The target was an HMA domain-containing protein from Lampropedia.

Target sequence: MSKTIKVQGMTCEHCVNAVQKAILKLDNTAKVNVDLKTGLVSVDTMQPRETLIAAVKDAGYEATAP

Starting minibinder sequence: NPLTPGEEREHRRALERILRIFTRLAERAGMPAREIRAGRRRLEAVVEVMVEEGDSLEAVRRVFLRMVRIDIESFLRRN

Predicted complex (target, then binder):
Amino acid sequence: MSKTIKVQGMTCEHCVNAVQKAILKLDNTAKVNVDLKTGLVSVDTMQPRETLIAAVKDAGYEATAP
Amino acid sequence: NPLTPGEEREHRRALERILRIFTRLAERAGMPAREIRAGRRRLEAVVEVMVEEGDSLEAVRRVFLRMVRIDIESFLRRN
Repeated sequence: MSKTIKVQGMTCEHCVNAVQKAILKLDNTAKVNVDLKTGLVSVDTMQPRETLIAAVKDAGYEATAP
Repeated sequence: NPLTPGEEREHRRALERILRIFTRLAERAGMPAREIRAGRRRLEAVVEVMVEEGDSLEAVRRVFLRMVRIDIESFLRRN
């Protein structure tokens, strides 16, 4: 249920919101938690990690498995 | 408060201007096309958020210029 990805380039609050929005477009019931210090984004969702990574990359942010 | 259609148009024009500035600076810095496209997507994604939040045009301009500066400086530092 909870999946974690590493996201690079979140330099401000609006950037964090953009990443969160990209994930919520996939699953509007997801719970998203962002740790700016580490770049780790934890998502409570049934979506595959690879789908989360693709959505975040489409928003312009590099993303990988942790 | 939601932006009026006129305000949204102004934000879109600001985005178009900053995308041109970013692209020109990034090309002069030698940034690969893939990275330029990613930077443009980040600017677009942020403006979408700021429009939905009803942020002022001045706030949008400030955030855009900061994002462009950070992206270019980060690239130059790596290369």

All structures and binding effects described here were computed, and none was measured.

The first candidate changed Asp55→Met in a binder loop and was predicted to diminish binding relative to its parent, the best design so far. Aspartate had only grazed the target's His14, whereas methionine settled against it. However, the binder's Ala38 lost its packing against the target's Gly60, so the new contact may have come at the price of a shifted fit.

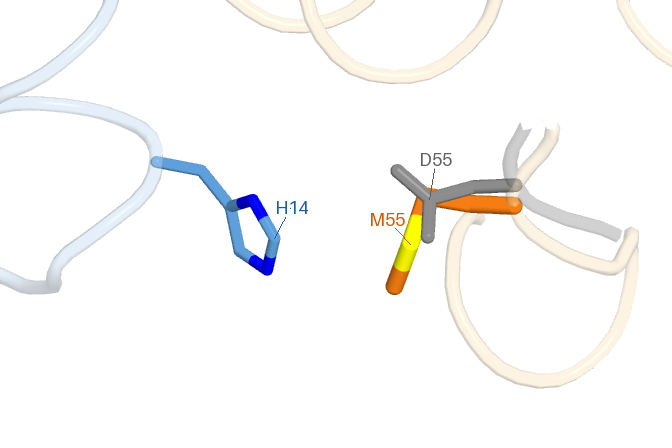
Asp55→Met beside His14, with the old side chain in gray, the new one in orange and target residues in blue. These views use one predicted model apiece and draw its polar contacts as dashes; the description keeps to bonds found in a majority of the models.

Val49→Trp, in the binder's second helix, was predicted to diminish binding sharply. Valine had rested against Asn17 and Ala18 on a target helix, and with tryptophan no reliable binding arrangement emerged. The large indole ring probably had no room where the two helices met.

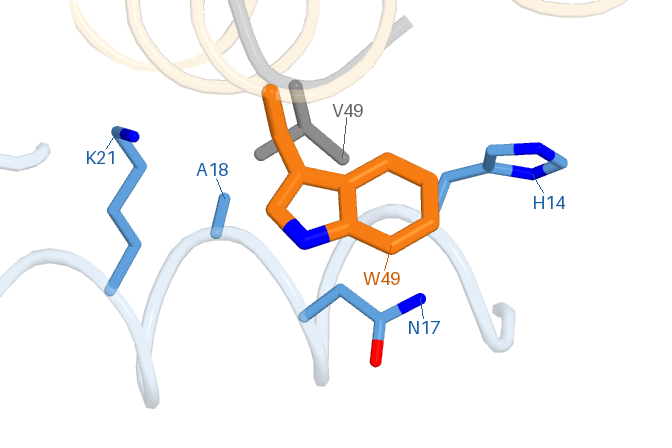
Val49→Trp with the target's His14, Asn17, Ala18 and Lys21.

A steep predicted loss of binding followed Val46→Thr, one turn earlier. Valine had packed against the target's His14 and Cys15, while threonine only brushed these and Tyr61. The binder's Glu48 also stopped packing against the target's Lys21. Threonine resembles valine in shape but replaces a methyl with a hydroxyl, suggesting that this spot needed a nonpolar surface.

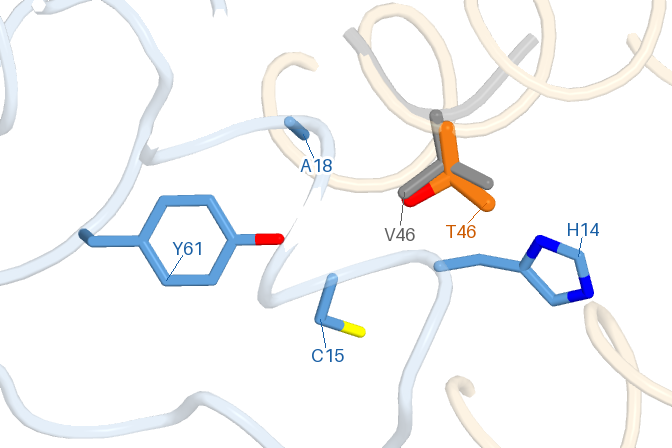
Val46→Thr with the target's His14, Cys15, Ala18 and Tyr61.

Arg34→Asn, near the start of the second helix, left predicted binding about the same, and the parent was retained. Arginine's salt bridge to the target's Glu62 disappeared, and asparagine found no lasting partner. That charge pair apparently contributed little.

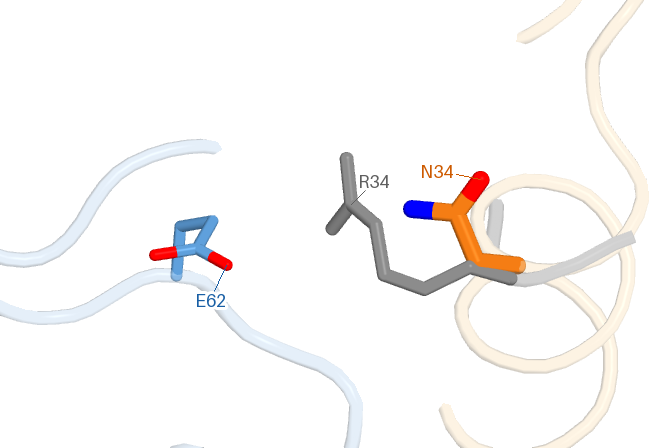
Arg34→Asn with the target's Glu62.

The next candidate, Ala38→Gly in the same helix, was predicted to diminish binding greatly. Alanine's methyl had lain against Gly60 in a target loop, which the new glycine hardly reached. Losing that close fit, along with glycine's tendency to loosen helices, could explain the drop.

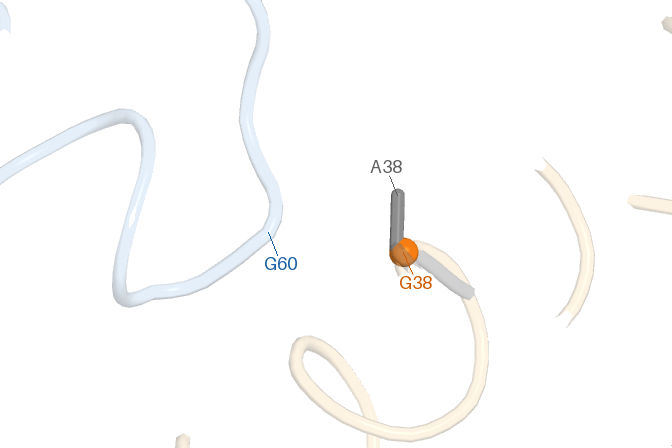
Ala38→Gly with the target's Gly60.

Ala38→Glu was also predicted to diminish binding greatly. Where alanine had fitted against the target's Gly60, glutamate left the complex without a dependable model. A glycine partner offers little besides backbone, so the gap probably suited a methyl better than a long, charged side chain.

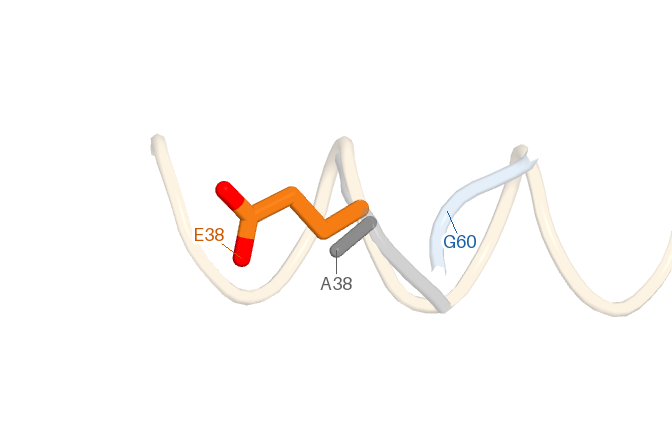
Ala38→Glu with the target's Gly60.

Leu65→Arg, in the binder's third helix, was predicted to boost binding, and this candidate became the parent. Neither residue made a persistent contact with the target, so the interface did not explain the gain. An indirect effect on the binder's own fold or charge was possible.

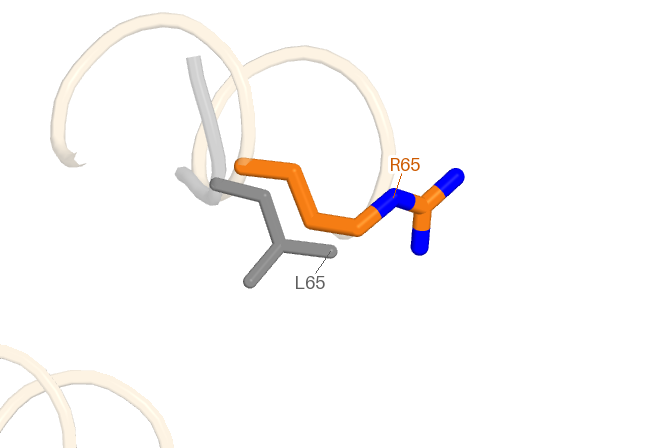
Leu65→Arg, with no target residue near enough to be drawn.

For Arg42→Asp, in the second helix, the prediction was much weaker binding. Arginine had hydrogen-bonded to the backbone of the target's Gly60 and packed against both Gly60 and Tyr61. The candidate could not be placed with confidence. Aspartate is short and negative, and presumably could neither span the distance nor donate the hydrogen bond.

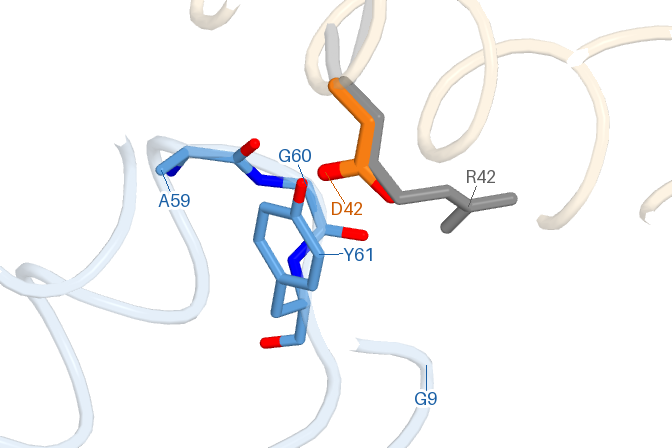
Arg42→Asp laid onto the parent's pose, with the target's Gly9, Ala59, Gly60 and Tyr61.

Ala59→Glu and Phe64→Leu, both in the binder's third helix, were together predicted to boost binding and were carried forward. Neither original residue had held a steady target contact. Afterward, Glu59 lightly touched the target's His14, while Leu64 still had no partner. So faint a contact did little to explain the gain, and neither change was tested alone.

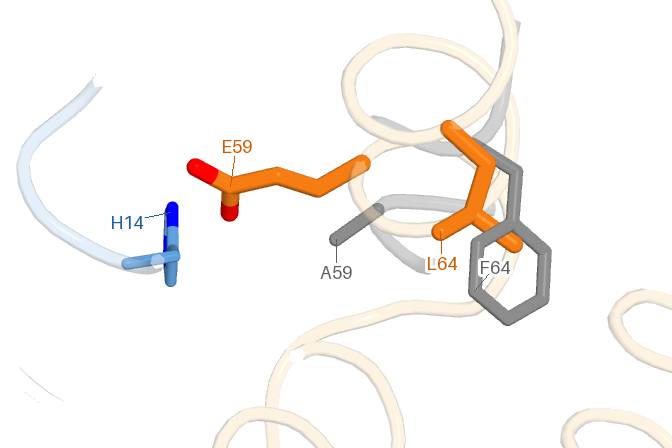
Ala59→Glu and Phe64→Leu with the target's His14.

One candidate combined Arg41→His and Glu48→Lys in the second helix, Asp55→Glu in the loop and Ile70→Leu in the third helix, and was predicted to diminish binding severely. His41 gained a backbone hydrogen bond to the target's Asp58, which arginine had only skimmed in this parent. Glu55 still grazed the target's His14, and Leu70 kept the packing against its Thr11.

Lys48, however, gave up glutamate's salt bridges to the target's Lys21 and Lys25 and put a positive charge near Lys25. The binder's Glu52 also lost its packing against Lys21. Charge reversal was a plausible cause of the decline, though it was not isolated.

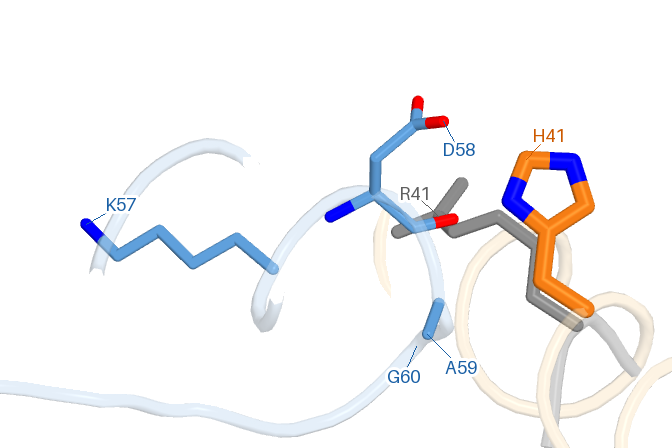
Arg41→His with the target's Lys57, Asp58, Ala59 and Gly60.

Predicted binding fell heavily with Ala38→Ile and Met50→Ser in the second helix plus Arg66→Trp and Met67→Arg in the third. In the parent, Met50 and Met67 had leaned on the target's His14 and Cys15, respectively. Ala38 had been just touching the target's Gly60, as had Arg66 its Thr11 and Cys12. No trustworthy complex was obtained, perhaps because two nonpolar contacts were replaced with polar side chains while bulk was added at position 38.

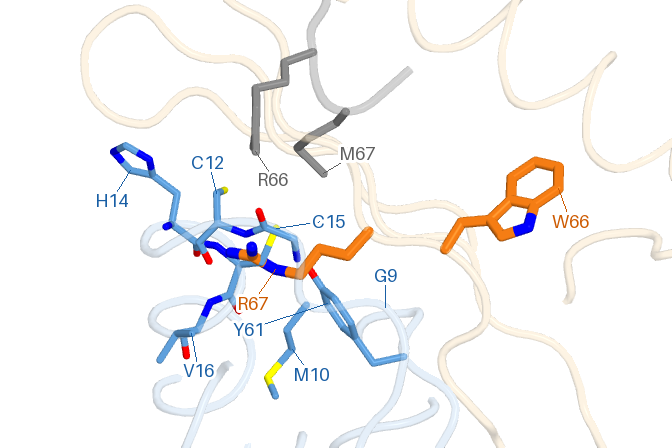
Arg66→Trp and Met67→Arg laid onto the parent's pose, with target residues including Thr11, Cys12, His14 and Cys15.

Pairing Arg42→Ile in the second helix with Asp55→Asn in the loop was predicted to diminish binding substantially. The binding arrangement became uncertain. Isoleucine's side chain could not reproduce arginine's hydrogen bond to the target's Gly60, which seemed a likelier cause than altering Asp55's marginal contact with the target's His14.

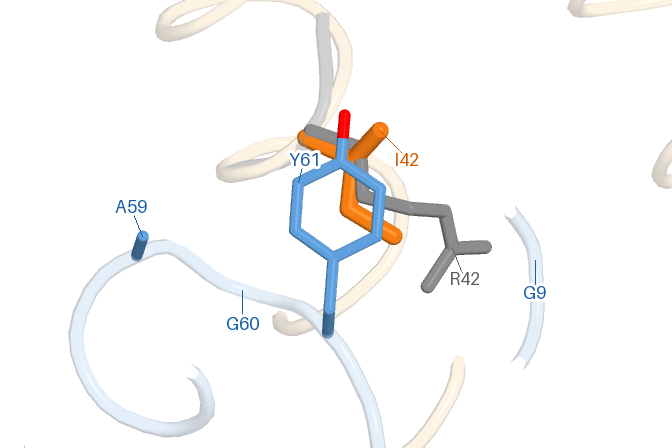
Arg42→Ile with the target's Gly9, Ala59, Gly60 and Tyr61.

Arg42→Ala, Glu48→Gly and Val49→Ile in the second helix, with Glu59→Asp in the third, gave a large predicted drop in binding. The first two changes removed the side chains that had held the target's Gly60–Tyr61 loop and its Lys21 and Lys25. Isoleucine added bulk where valine had met the target's Asn17 and Ala18, and aspartate shortened a residue that scarcely reached its His14. With no convincing complex, their separate effects remained unknown.

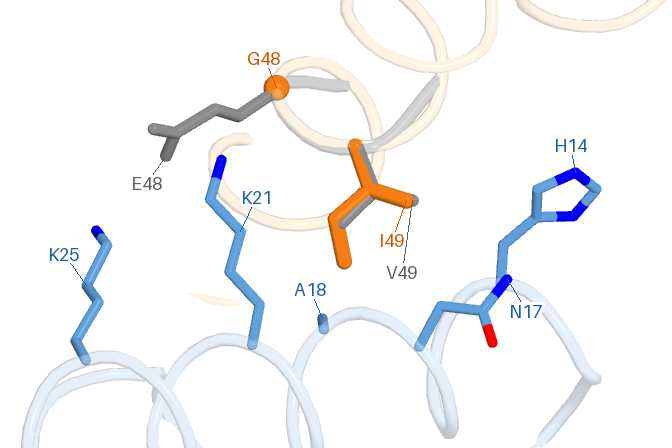
Val49→Ile and Glu48→Gly laid onto the parent's pose, with the target's His14, Asn17, Ala18, Lys21 and Lys25.

The candidate carrying Arg42→Tyr, Glu52→Gln and Glu53→Ala in the second helix and Arg66→Thr in the third was predicted to diminish binding markedly. In the parent, Arg42 had bonded to the target's Gly60, Glu52 had formed a salt bridge with its Lys21, and Glu53 had hydrogen-bonded to its Asn17. Arg66 had made only glancing contacts. Disturbing several polar links at once may have been why no clear binding mode was found.

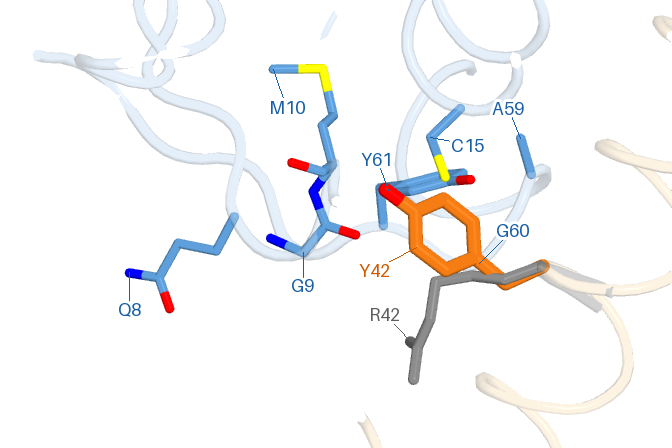
Arg42→Tyr laid onto the parent's pose, with target residues including Gly9, Cys15, Gly60 and Tyr61.

Ala38→Gly, Arg41→Gln, Arg42→Asp and Glu52→Met, all in the second helix, were predicted to diminish binding drastically. The first three altered residues facing the target's Lys57–Tyr61 stretch, and methionine removed a charge that had paired with its Lys21. The complex could not be modelled reliably, consistent with the heavy cost of Gly38 and Asp42 individually.

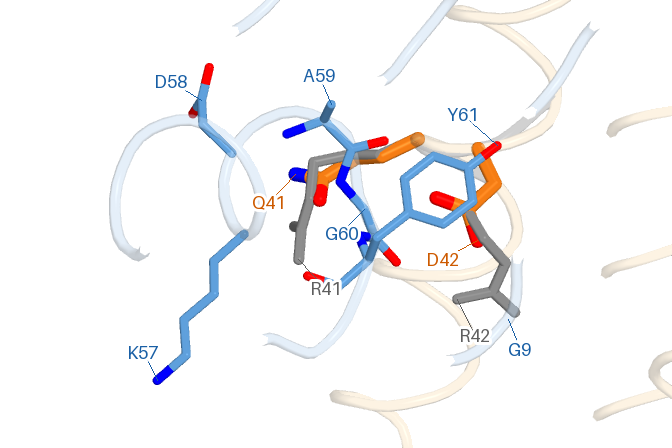
Arg42→Asp and Arg41→Gln laid onto the parent's pose, with the target's Gly9 and Lys57 through Tyr61.

Asp55→Ser, in the binder's loop, was predicted to make little difference to binding and was not carried forward. Aspartate's faint contact with the target's His14 vanished. Alongside the methionine result, this suggested that the position tolerated a small polar residue and did not need to touch the target.

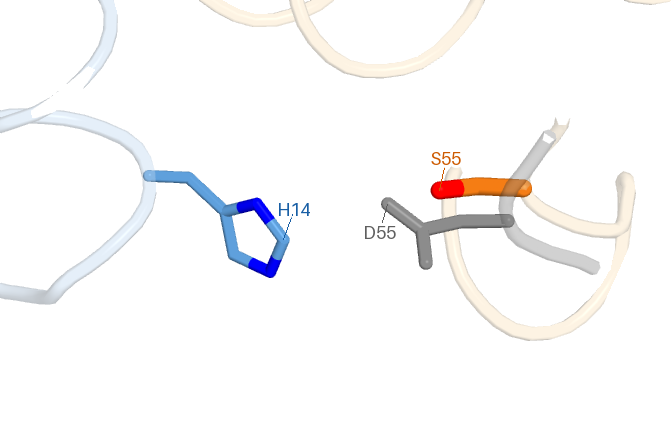
Asp55→Ser with the target's His14.

Leu19→Glu, Ile21→Glu and Ala29→Val in the binder's first helix, together with Glu52→Asp in the second, were predicted to boost binding, giving a new parent. The first three positions had no stable target contacts before or after. Asp52 preserved the salt bridge to the target's Lys21 but lost the longer glutamate's packing against it. The contacts therefore did not account for the gain, and no single change could be credited.

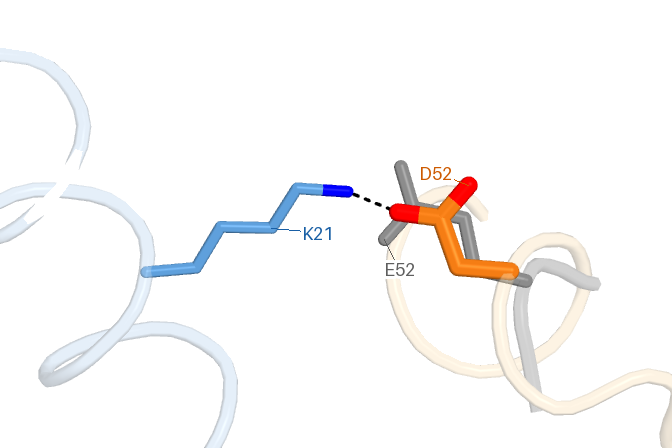
Glu52→Asp with the target's Lys21.

Binding was predicted to weaken greatly with Arg42→Ser and Asp52→Trp, both in the second helix. Serine was probably too short to replace arginine against the target's Gly60 and Tyr61, and tryptophan could not form aspartate's salt bridge to its Lys21. The binder's placement became unreliable.

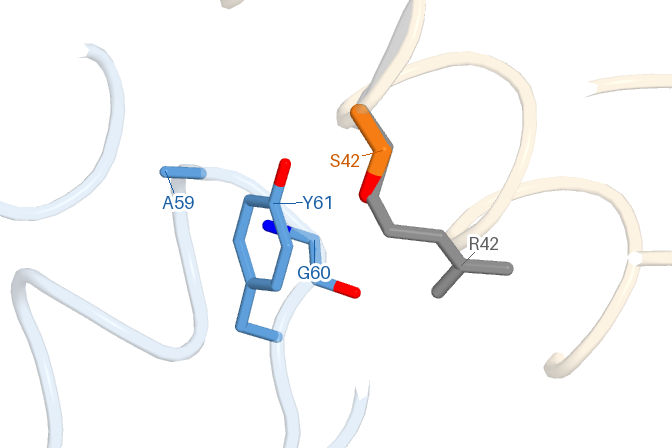
Arg42→Ser laid onto the parent's pose, with the target's Ala59, Gly60 and Tyr61.

Ala38→Leu, Arg42→Lys, Val49→Leu and Met50→Leu, all along the second helix, were predicted to diminish binding strongly. No well-defined complex remained. The leucines added bulk at position 38, against the target's Gly60, and at position 49, against its Asn17, Ala18 and Lys21. The third replaced a flexible methionine on the target's His14 with a branched side chain. Lysine kept arginine's charge but lacked its flat guanidinium group. Shape may thus have mattered even with charge and hydrophobicity preserved, although the changes were not separated.

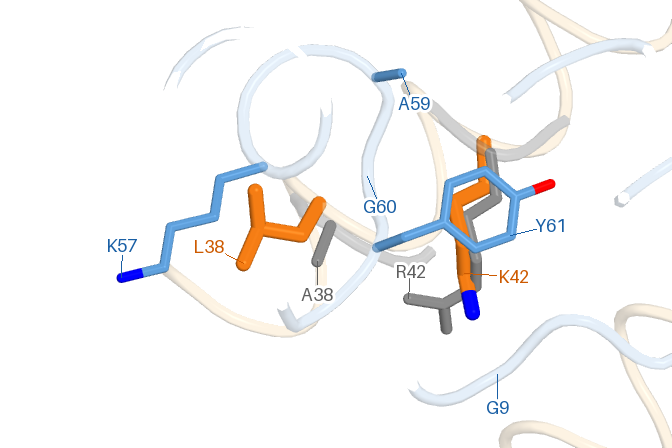
Arg42→Lys and Ala38→Leu with the target's Gly9, Lys57, Ala59, Gly60 and Tyr61.

The best design carried Leu19→Glu, Ile21→Glu, Ala29→Val, Glu52→Asp, Ala59→Glu, Phe64→Leu and Leu65→Arg. It was predicted to bind far better than the starting design, with a confidently modelled interface, although most of these changes lay outside the main contacts.

Final sequence: NPLTPGEEREHRRALERIEREFTRLAERVGMPAREIRAGRRRLEAVVEVMVDEGDSLEEVRRVLRRMVRIDIESFLRRN

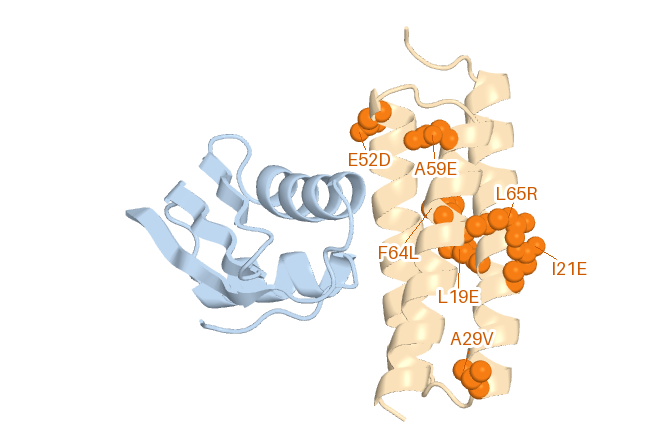
The final complex, with the target in pale blue, the binder in pale orange and side chains differing from the start as orange spheres.

For this target, the predictions favored an interface carried by the binder's second helix. Against the target's Gly60–Tyr61 loop, they favored a small alanine at position 38 and an arginine at 42 that both packed and hydrogen-bonded to the backbone. Every candidate altering either was predicted to bind much worse, though many carried other changes too. Against the target's helix, they favored compact, nonpolar valines, with Val46 on His14 and Cys15, and Val49 on Asn17, Ala18 and Lys21.

Other contacts were retained but never tested singly. Acidic binder residues at 48 and 52 paired with the target's Lys21, and Glu48 also with its Lys25. The binder's Arg41, Met50, Glu53 and Ile70 met the target's Asp58, His14, Asn17 and Thr11, respectively. The salt bridge from the binder's Arg34 appeared dispensable.

The predictions argued against glycine or larger residues at binder position 38, replacing Arg42, a polar group at 46, a bulky ring at 49 and methionine at 55. Less certainly, they disfavored removing or reversing the negative charges that faced the target's lysines.